# Side-chain changes in an antibody Fv against a GIY-YIG nuclease family protein

The target was a GIY-YIG nuclease family protein from Hyphobacterium sp. CCMP332, possibly a single domain of it.

Target sequence: MSKRYPCIAVYMMASRKNGPIYIGVTNDLVRRVHEHQEQLRTGFTSKYNCKSLVWYEIHDLMSAAIQRERRLKHWLRYWKIELIERRNPDWRDLSETLWHN

Starting antibody Fv: VH: DVQLQESGPSLVKPSQTLSLTCSVTGDSFPLRYWSWIRKFPGNRLEYMGYVTPFEPNVYNPSLKSRISITRDTSKNQYYLDLNSVTTEDTATYYCANLARGYWGQGTLVTVSA VL: DIVLTQSPATLSVTPGNSVSLSCRASQSIGFFFHWYQQKSHESPRLLIKAAKTLESGIPSRFSGSGSGTDFTLSINSVETEDFGMYFCQQNLGDLRTFGGGTKLEIK

Predicted starting complex, target first:
Amino acid sequence: MSKRYPCIAVYMMASRKNGPIYIGVTNDLVRRVHEHQEQLRTGFTSKYNCKSLVWYEIHDLMSAAIQRERRLKHWLRYWKIELIERRNPDWRDLSETLWHN
Amino acid sequence: DVQLQESGPSLVKPSQTLSLTCSVTGDSFPLRYWSWIRKFPGNRLEYMGYVTPFEPNVYNPSLKSRISITRDTSKNQYYLDLNSVTTEDTATYYCANLARGYWGQGTLVTVSA
Amino acid sequence: DIVLTQSPATLSVTPGNSVSLSCRASQSIGFFFHWYQQKSHESPRLLIKAAKTLESGIPSRFSGSGSGTDFTLSINSVETEDFGMYFCQQNLGDLRTFGGGTKLEIK
Repeated sequence: MSKRYPCIAVYMMASRKNGPIYIGVTNDLVRRVHEHQEQLRTGFTSKYNCKSLVWYEIHDLMSAAIQRERRLKHWLRYWKIELIERRNPDWRDLSETLWHN
Repeated sequence: DVQLQESGPSLVKPSQTLSLTCSVTGDSFPLRYWSWIRKFPGNRLEYMGYVTPFEPNVYNPSLKSRISITRDTSKNQYYLDLNSVTTEDTATYYCANLARGYWGQGTLVTVSA
Repeated sequence: DIVLTQSPATLSVTPGNSVSLSCRASQSIGFFFHWYQQKSHESPRLLIKAAKTLESGIPSRFSGSGSGTDFTLSINSVETEDFGMYFCQQNLGDLRTFGGGTKLEIK
């Protein structure tokens, strides 16, 4: 709602702590998270109702972000949970920090 | 219950390598992020770095040329090696998993001739 | 490198009174901010996670507020067991950093 900076990111969406995890990559994290939350597009997040941004990682290059996203999709679920919980143990919706920063 | 215990020498001479072991017991998974933190005289805390099996290690840049954190999953242990120590490395060293609130009791290491 | 500046360095209080401890970040860190307590001869203990969320088992006289760059730990009706060091800590990036600490001591 305030200032937007397009940023390349790999991200994870979930509906609840320990719930199903959607992994995506985007060149505009703020817009993409908004699209997931408004359910404006049919997709995995809509199928699983994953509206909370639980993890993200900013990248300088789209090619690096795509490679990272592909690797994360092949990770064991337990590893993804550890990655999320290292910074966000309660699986809080991180999108609130994007709107004001 | 998860418990972390530091072990190693309490006295190290300057220029030597400080080597510590953290033993993890309980129902913890050895596939977590495991960290070393130190507290200097005067109560300043410094995050030293972490190890995990699924990401590259991350070290504090101020220590990057001197620090190594390694693990042995079969023993449920991880290790700190800090090379070329000086008296400025005198501190209480903690092993920890900060995300889960696990801390060892800490071990005081004194660097002196 | 994200710098956390705590103030005051020492805070003297009579038990029963209330206090507030301040921590400021050199850049916005959202709610990737935590408060720790460390009493003499003990390991640090997490008090407040994500700026405002009280950790399980921590007395309700502790509370956290703030976001972005300015954060406050409040202790309502200080008890004798509360004296010791208080540290703020951030985890926005891969490396965590700690504030310099506030010593809470009996007046």

The site lay toward the target's C-terminus and mixed aromatic side chains (Trp75, Tyr78, Trp79) with charged ones (Arg68, Glu82, Arg86, Arg87, Asp90). Numbering runs sequentially along each chain, without an antibody numbering scheme. All structures and binding outcomes here were computed, and none was measured. Each mutant was compared with its parent, the best design up to that point.

## Heavy-chain Tyr33 to Asp, light-chain Gly30 to Arg and Phe32 to Tyr

With these changes the modelled interaction got weaker. Heavy-chain Tyr33 had rested against target Glu82, Leu83 and Arg86. Asp formed a salt bridge with Arg86 but brought its negative charge close to Glu82. Light-chain Arg30 added hydrogen bonds to target Tyr56 and Thr97, while Tyr32 lost the contact with target Leu94. Charge repulsion and lost packing may have outweighed the gains, but no change could be blamed individually.

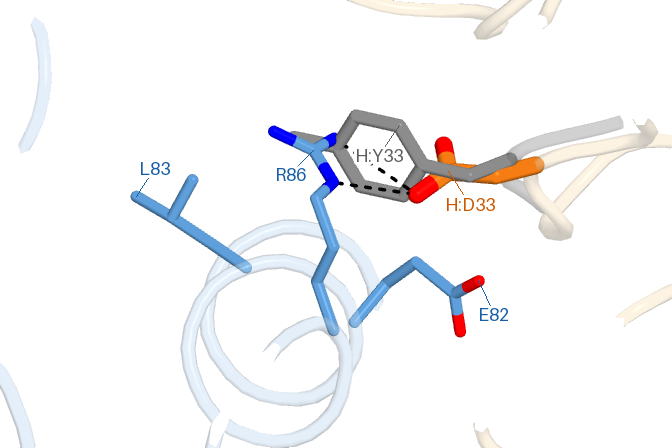
Heavy-chain Tyr33 to Asp near target Glu82, Leu83 and Arg86, with the old side chain gray, the new one orange and target residues blue. Dashes in these pictures mark polar contacts in a single prediction; some don't hold up in repeat predictions, and the text doesn't count them.

## Light-chain Asp94 to Glu

Lengthening this CDR-L3 acid left the modelled interaction about the same. Both side chains only grazed target Arg86, and the parent was retained.

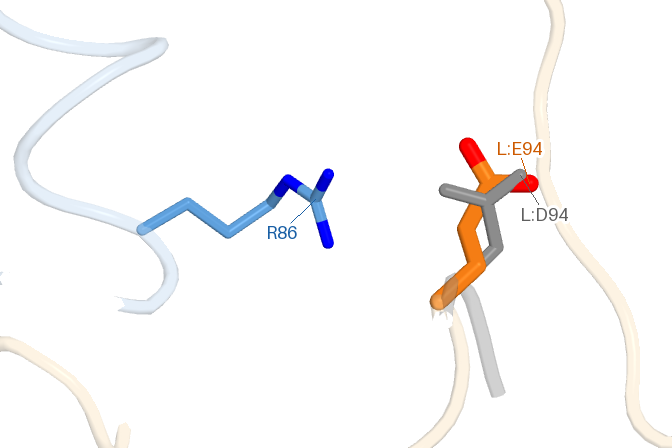
Light-chain Asp94 to Glu near target Arg86.

## Light-chain Arg96 to Tyr

The modelled interaction became stronger, and this mutant became the parent. Tyr kept a hydrogen bond to the backbone of target Arg86 and also packed against that residue. An aromatic ring probably suited this arginine better than another positive charge did. Nearby, light-chain Asn91 gained a hydrogen bond to the target's Arg87 backbone.

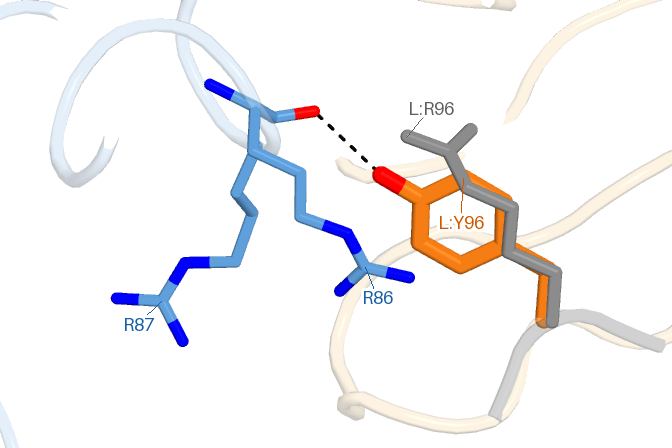
Light-chain Arg96 to Tyr beside target Arg86 and Arg87.

## Heavy-chain Pro30 to Met and Leu31 to Lys, light-chain Gly30 to Phe

Together these strengthened the modelled interaction, and all were carried forward. Heavy-chain Met30 made a backbone hydrogen bond to target Trp79, where Pro had made no steady contact. Lys31 settled against target Tyr78, which Leu had only brushed in the parent. Light-chain Phe30 covered target Thr97 and His100, a surface that Gly could scarcely reach. This mutant alone could not apportion the credit.

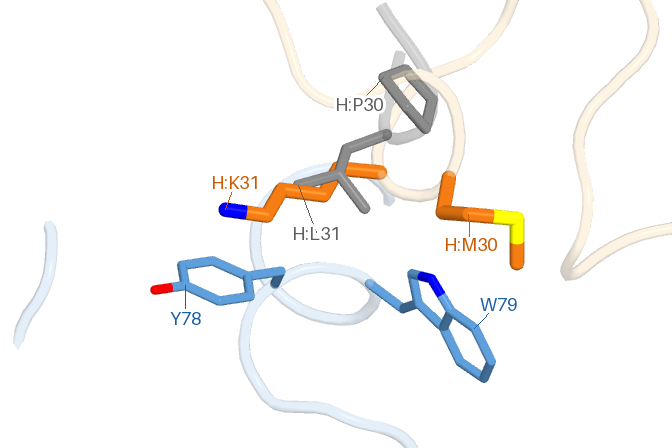
Heavy-chain Pro30 to Met and Leu31 to Lys near target Tyr78 and Trp79.

## Light-chain Phe33 to Leu

This change made no appreciable difference to the modelled interaction and was not kept. Neither side chain had steady contact with the target.

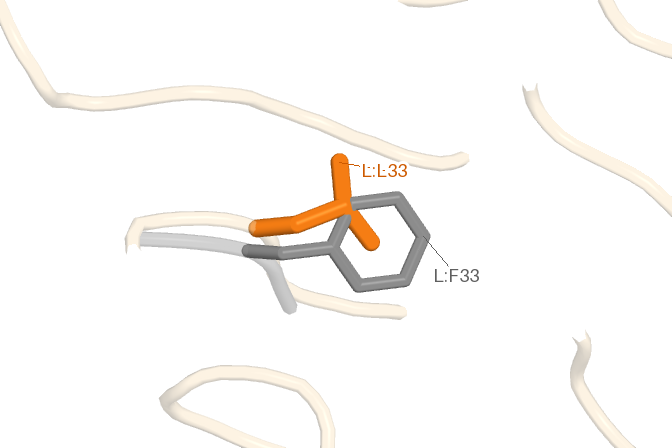
Light-chain Phe33 to Leu, with no target residue close enough to be drawn.

## Heavy-chain Asn57 to Pro, light-chain Phe33 to Leu and Lys52 to Thr

This combination weakened the modelled interaction. None of the original residues had steadily touched the target, and of the replacements only Thr52 grazed it, at Arg92. Elsewhere, light-chain Asp94 lost the salt bridge it made with target Arg86 in this parent. Since Leu33 alone had been neutral, an indirect effect of Pro57 or Thr52 seemed likelier.

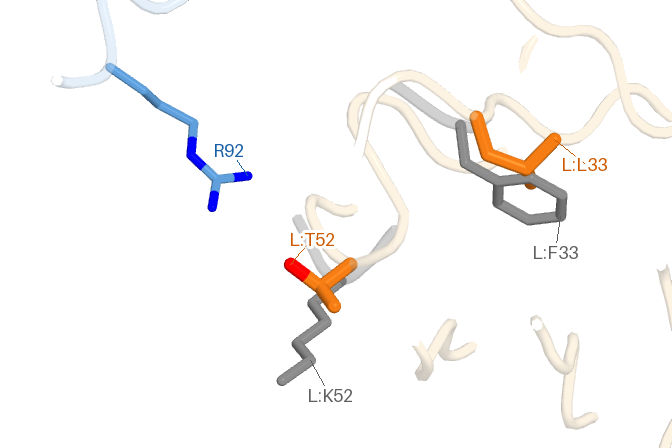
Light-chain Lys52 to Thr and Phe33 to Leu, with target Arg92.

## Light-chain Phe30 to Trp

The modelled interaction held steady with the larger ring. Trp kept the contact with target Thr97 and exchanged His100 for Glu96 and Asn101. This patch apparently accepted either aromatic residue, and Phe stayed.

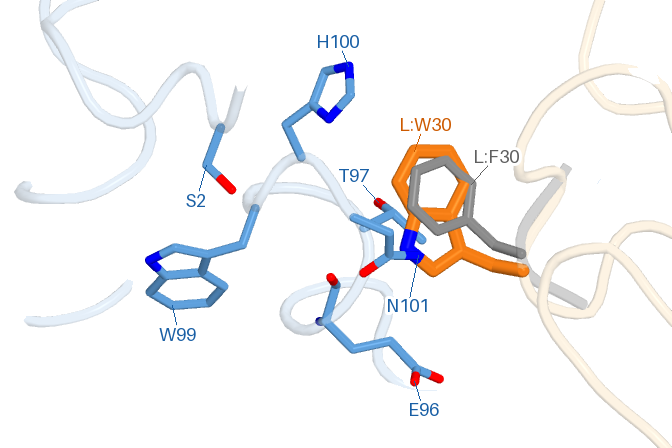
Light-chain Phe30 to Trp near target Glu96, Thr97, His100 and Asn101.

## Light-chain Leu92 to Trp

The mutant matched its parent in modelled strength and was not adopted. The backbone hydrogen bond to target Arg87 survived, and Trp reached target Thr97. However, heavy-chain Tyr47 and light-chain Asp94 lost their bonds to target Arg86, perhaps cancelling that gain.

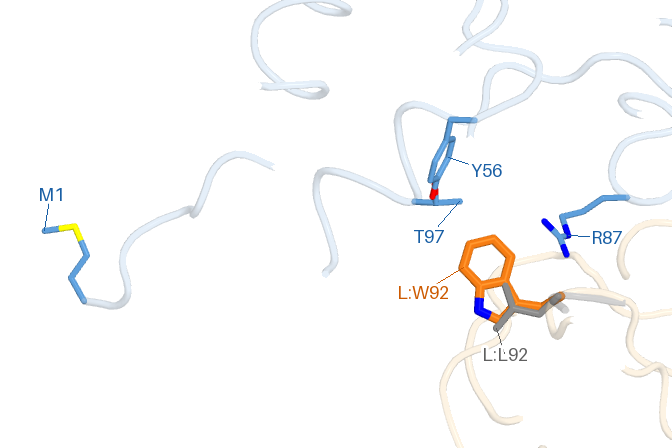
Light-chain Leu92 to Trp near target Arg87 and Thr97.

## Light-chain Tyr96 to Phe

Removing the hydroxyl left the modelled interaction essentially unchanged. Phe lost the hydrogen bonds to target Arg86 but still lay against it. This suggested that the earlier advantage over Arg came from the ring or the removal of positive charge, with little owed to the hydroxyl. Tyr was retained.

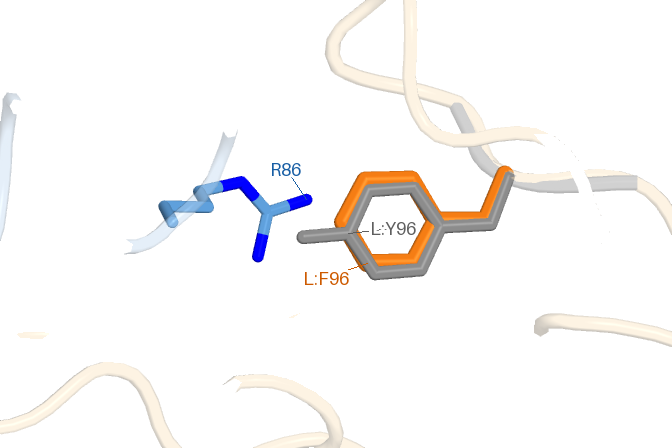
Light-chain Tyr96 to Phe beside target Arg86.

## Light-chain Asn91 to Trp

Here the modelled interaction got weaker. Asn had hydrogen-bonded to the target backbone at Arg86 and Arg87, whereas Trp made only glancing contact. Heavy-chain Tyr47 also lost its bond to Arg86. A compact amide evidently fitted these backbone groups better than a bulky ring.

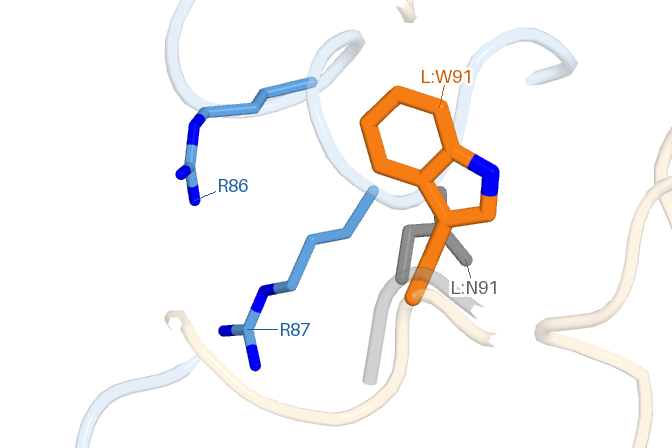
Light-chain Asn91 to Trp near target Arg86 and Arg87.

## Heavy-chain Arg100 to His

The modelled interaction was neither stronger nor weaker. A salt bridge with target Glu85 gave way to a hydrogen bond with target Glu82, and heavy-chain Asn97 also bonded to Glu82. The new bonds may have compensated for the lost charge pair. Arg remained in the parent.

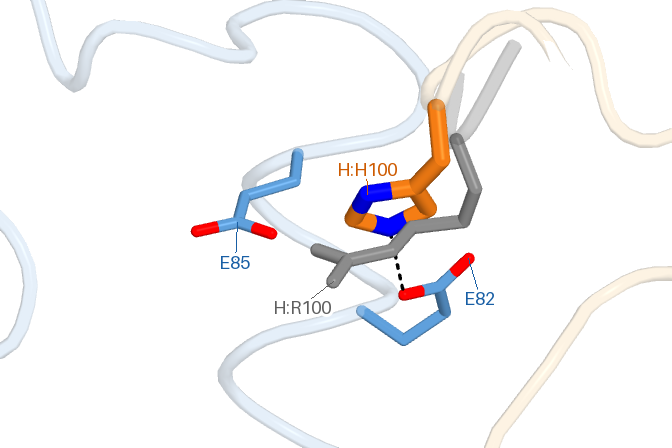
Heavy-chain Arg100 to His near target Glu82 and Glu85.

## Light-chain Lys49 to Asp

Reversing this framework charge weakened the modelled interaction. Lys had formed a salt bridge with target Asp90, and the change put two acids close together. Attraction had most likely become repulsion.

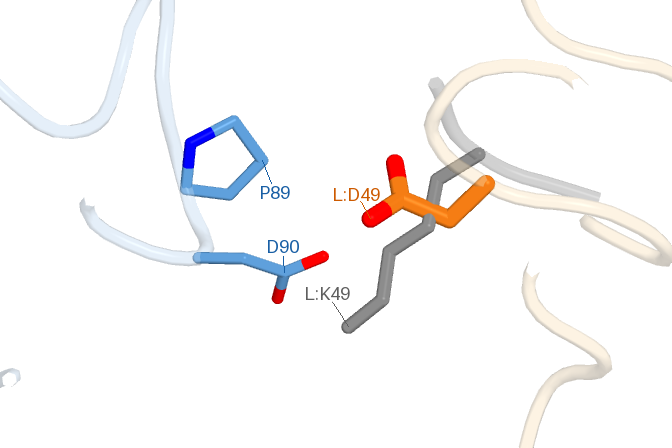
Light-chain Lys49 to Asp near target Pro89 and Asp90.

## Heavy-chain Phe54 to Tyr

The added hydroxyl gave a weaker modelled interaction. Phe had nestled against target Trp75, Trp79 and Glu82, but Tyr kept only the tryptophans. Hydrogen bonds from heavy-chain Tyr47 and light-chain Asp94 to target Arg86 also disappeared. The polar group may have been hard to accommodate in this largely aromatic patch.

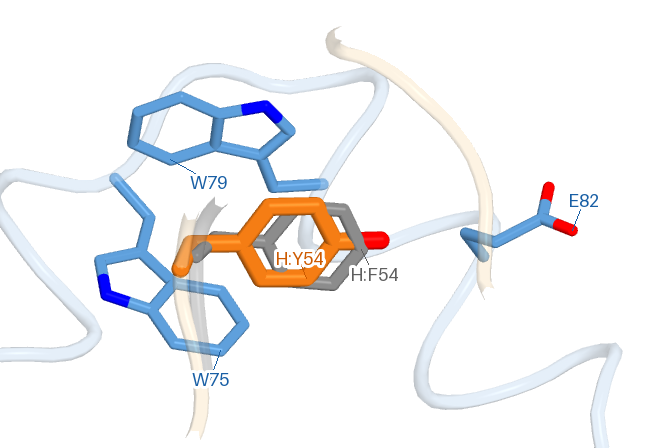
Heavy-chain Phe54 to Tyr beside target Trp75, Trp79 and Glu82.

## Heavy-chain Tyr33 to Leu and Phe54 to Leu, light-chain Phe32 to Leu

The modelled interaction became much weaker. Heavy-chain Leu33 found other contacts, including target Trp75 and Leu83, but left Arg86. Leu54 retained only target Trp75, and light-chain Leu32 only target Leu94. Heavy-chain Glu55 also lost its salt bridge with target Arg68. Leucine probably could not replace the broad faces of the rings, although their separate contributions remained unknown.

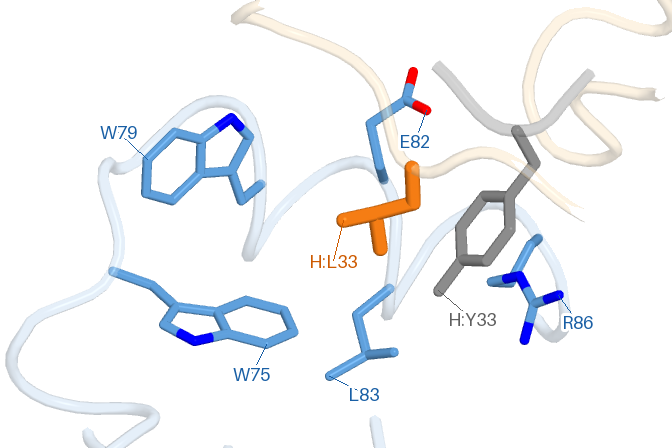
Heavy-chain Tyr33 to Leu near target Trp75, Glu82, Leu83 and Arg86.

## Heavy-chain Glu55 to Trp

This single change greatly weakened the modelled interaction. Glu had paired with target Arg68 and lain against Trp75. The mutant could not be placed on the target with confidence, so its contacts offered no explanation. Loss of the charge pair and added bulk were both plausible causes.

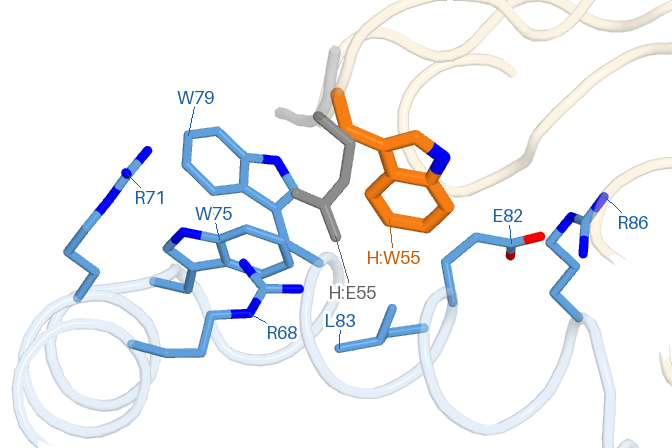
Heavy-chain Glu55 to Trp, with target residues including Arg68 and Trp75.

## Heavy-chain Lys31 to Leu

Restoring the original Leu made the modelled interaction weaker. Both residues lay against target Tyr78, so the contacts did not explain the difference, though a lysine's charge can interact favorably with an aromatic face. The reversion did show that Lys31 contributed to the parent's predicted strength.

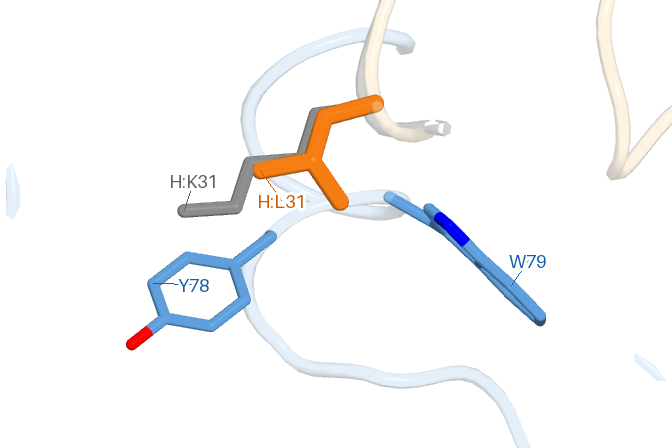
Heavy-chain Lys31 to Leu near target Tyr78 and Trp79.

## The resulting design

The best design carried heavy-chain Pro30 to Met and Leu31 to Lys, with light-chain Gly30 to Phe and Arg96 to Tyr. Its modelled interaction was much stronger than that of the starting Fv, and its predicted interface was moderately confident.

Final sequence: VH: DVQLQESGPSLVKPSQTLSLTCSVTGDSFMKRYWSWIRKFPGNRLEYMGYVTPFEPNVYNPSLKSRISITRDTSKNQYYLDLNSVTTEDTATYYCANLARGYWGQGTLVTVSA VL: DIVLTQSPATLSVTPGNSVSLSCRASQSIFFFFHWYQQKSHESPRLLIKAAKTLESGIPSRFSGSGSGTDFTLSINSVETEDFGMYFCQQNLGDLYTFGGGTKLEIK

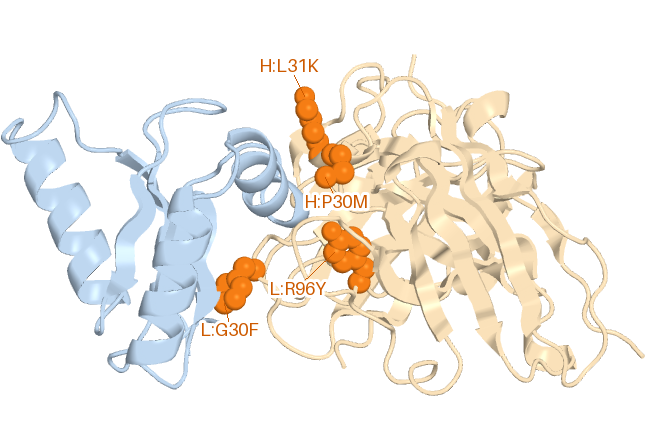
The whole final complex, with the target pale blue, the binder pale orange and side chains that differ from the start as orange spheres.

## What the target wants from a binder

Around target Arg86 and Arg87, the predictions favored an aromatic ring at light-chain 96, either Tyr or Phe, and a compact hydrogen-bonding Asn at light-chain 91. On the target's aromatic patch, they favored heavy-chain Phe54 against Trp75 and Trp79, and Lys31 against Tyr78. They also favored complementary charges, with heavy-chain Glu55 facing target Arg68 and light-chain Lys49 facing target Asp90.

Heavy-chain Met30 and Tyr33 and light-chain Phe32 were supported only by combined changes. Light-chain 30 accepted Phe or Trp, and heavy-chain 100 accepted Arg or His.

The predictions disfavored an acid beside target Asp90, a hydroxyl on heavy-chain Phe54, Trp at light-chain 91 or heavy-chain 55, and the joint replacement of interface rings with leucine.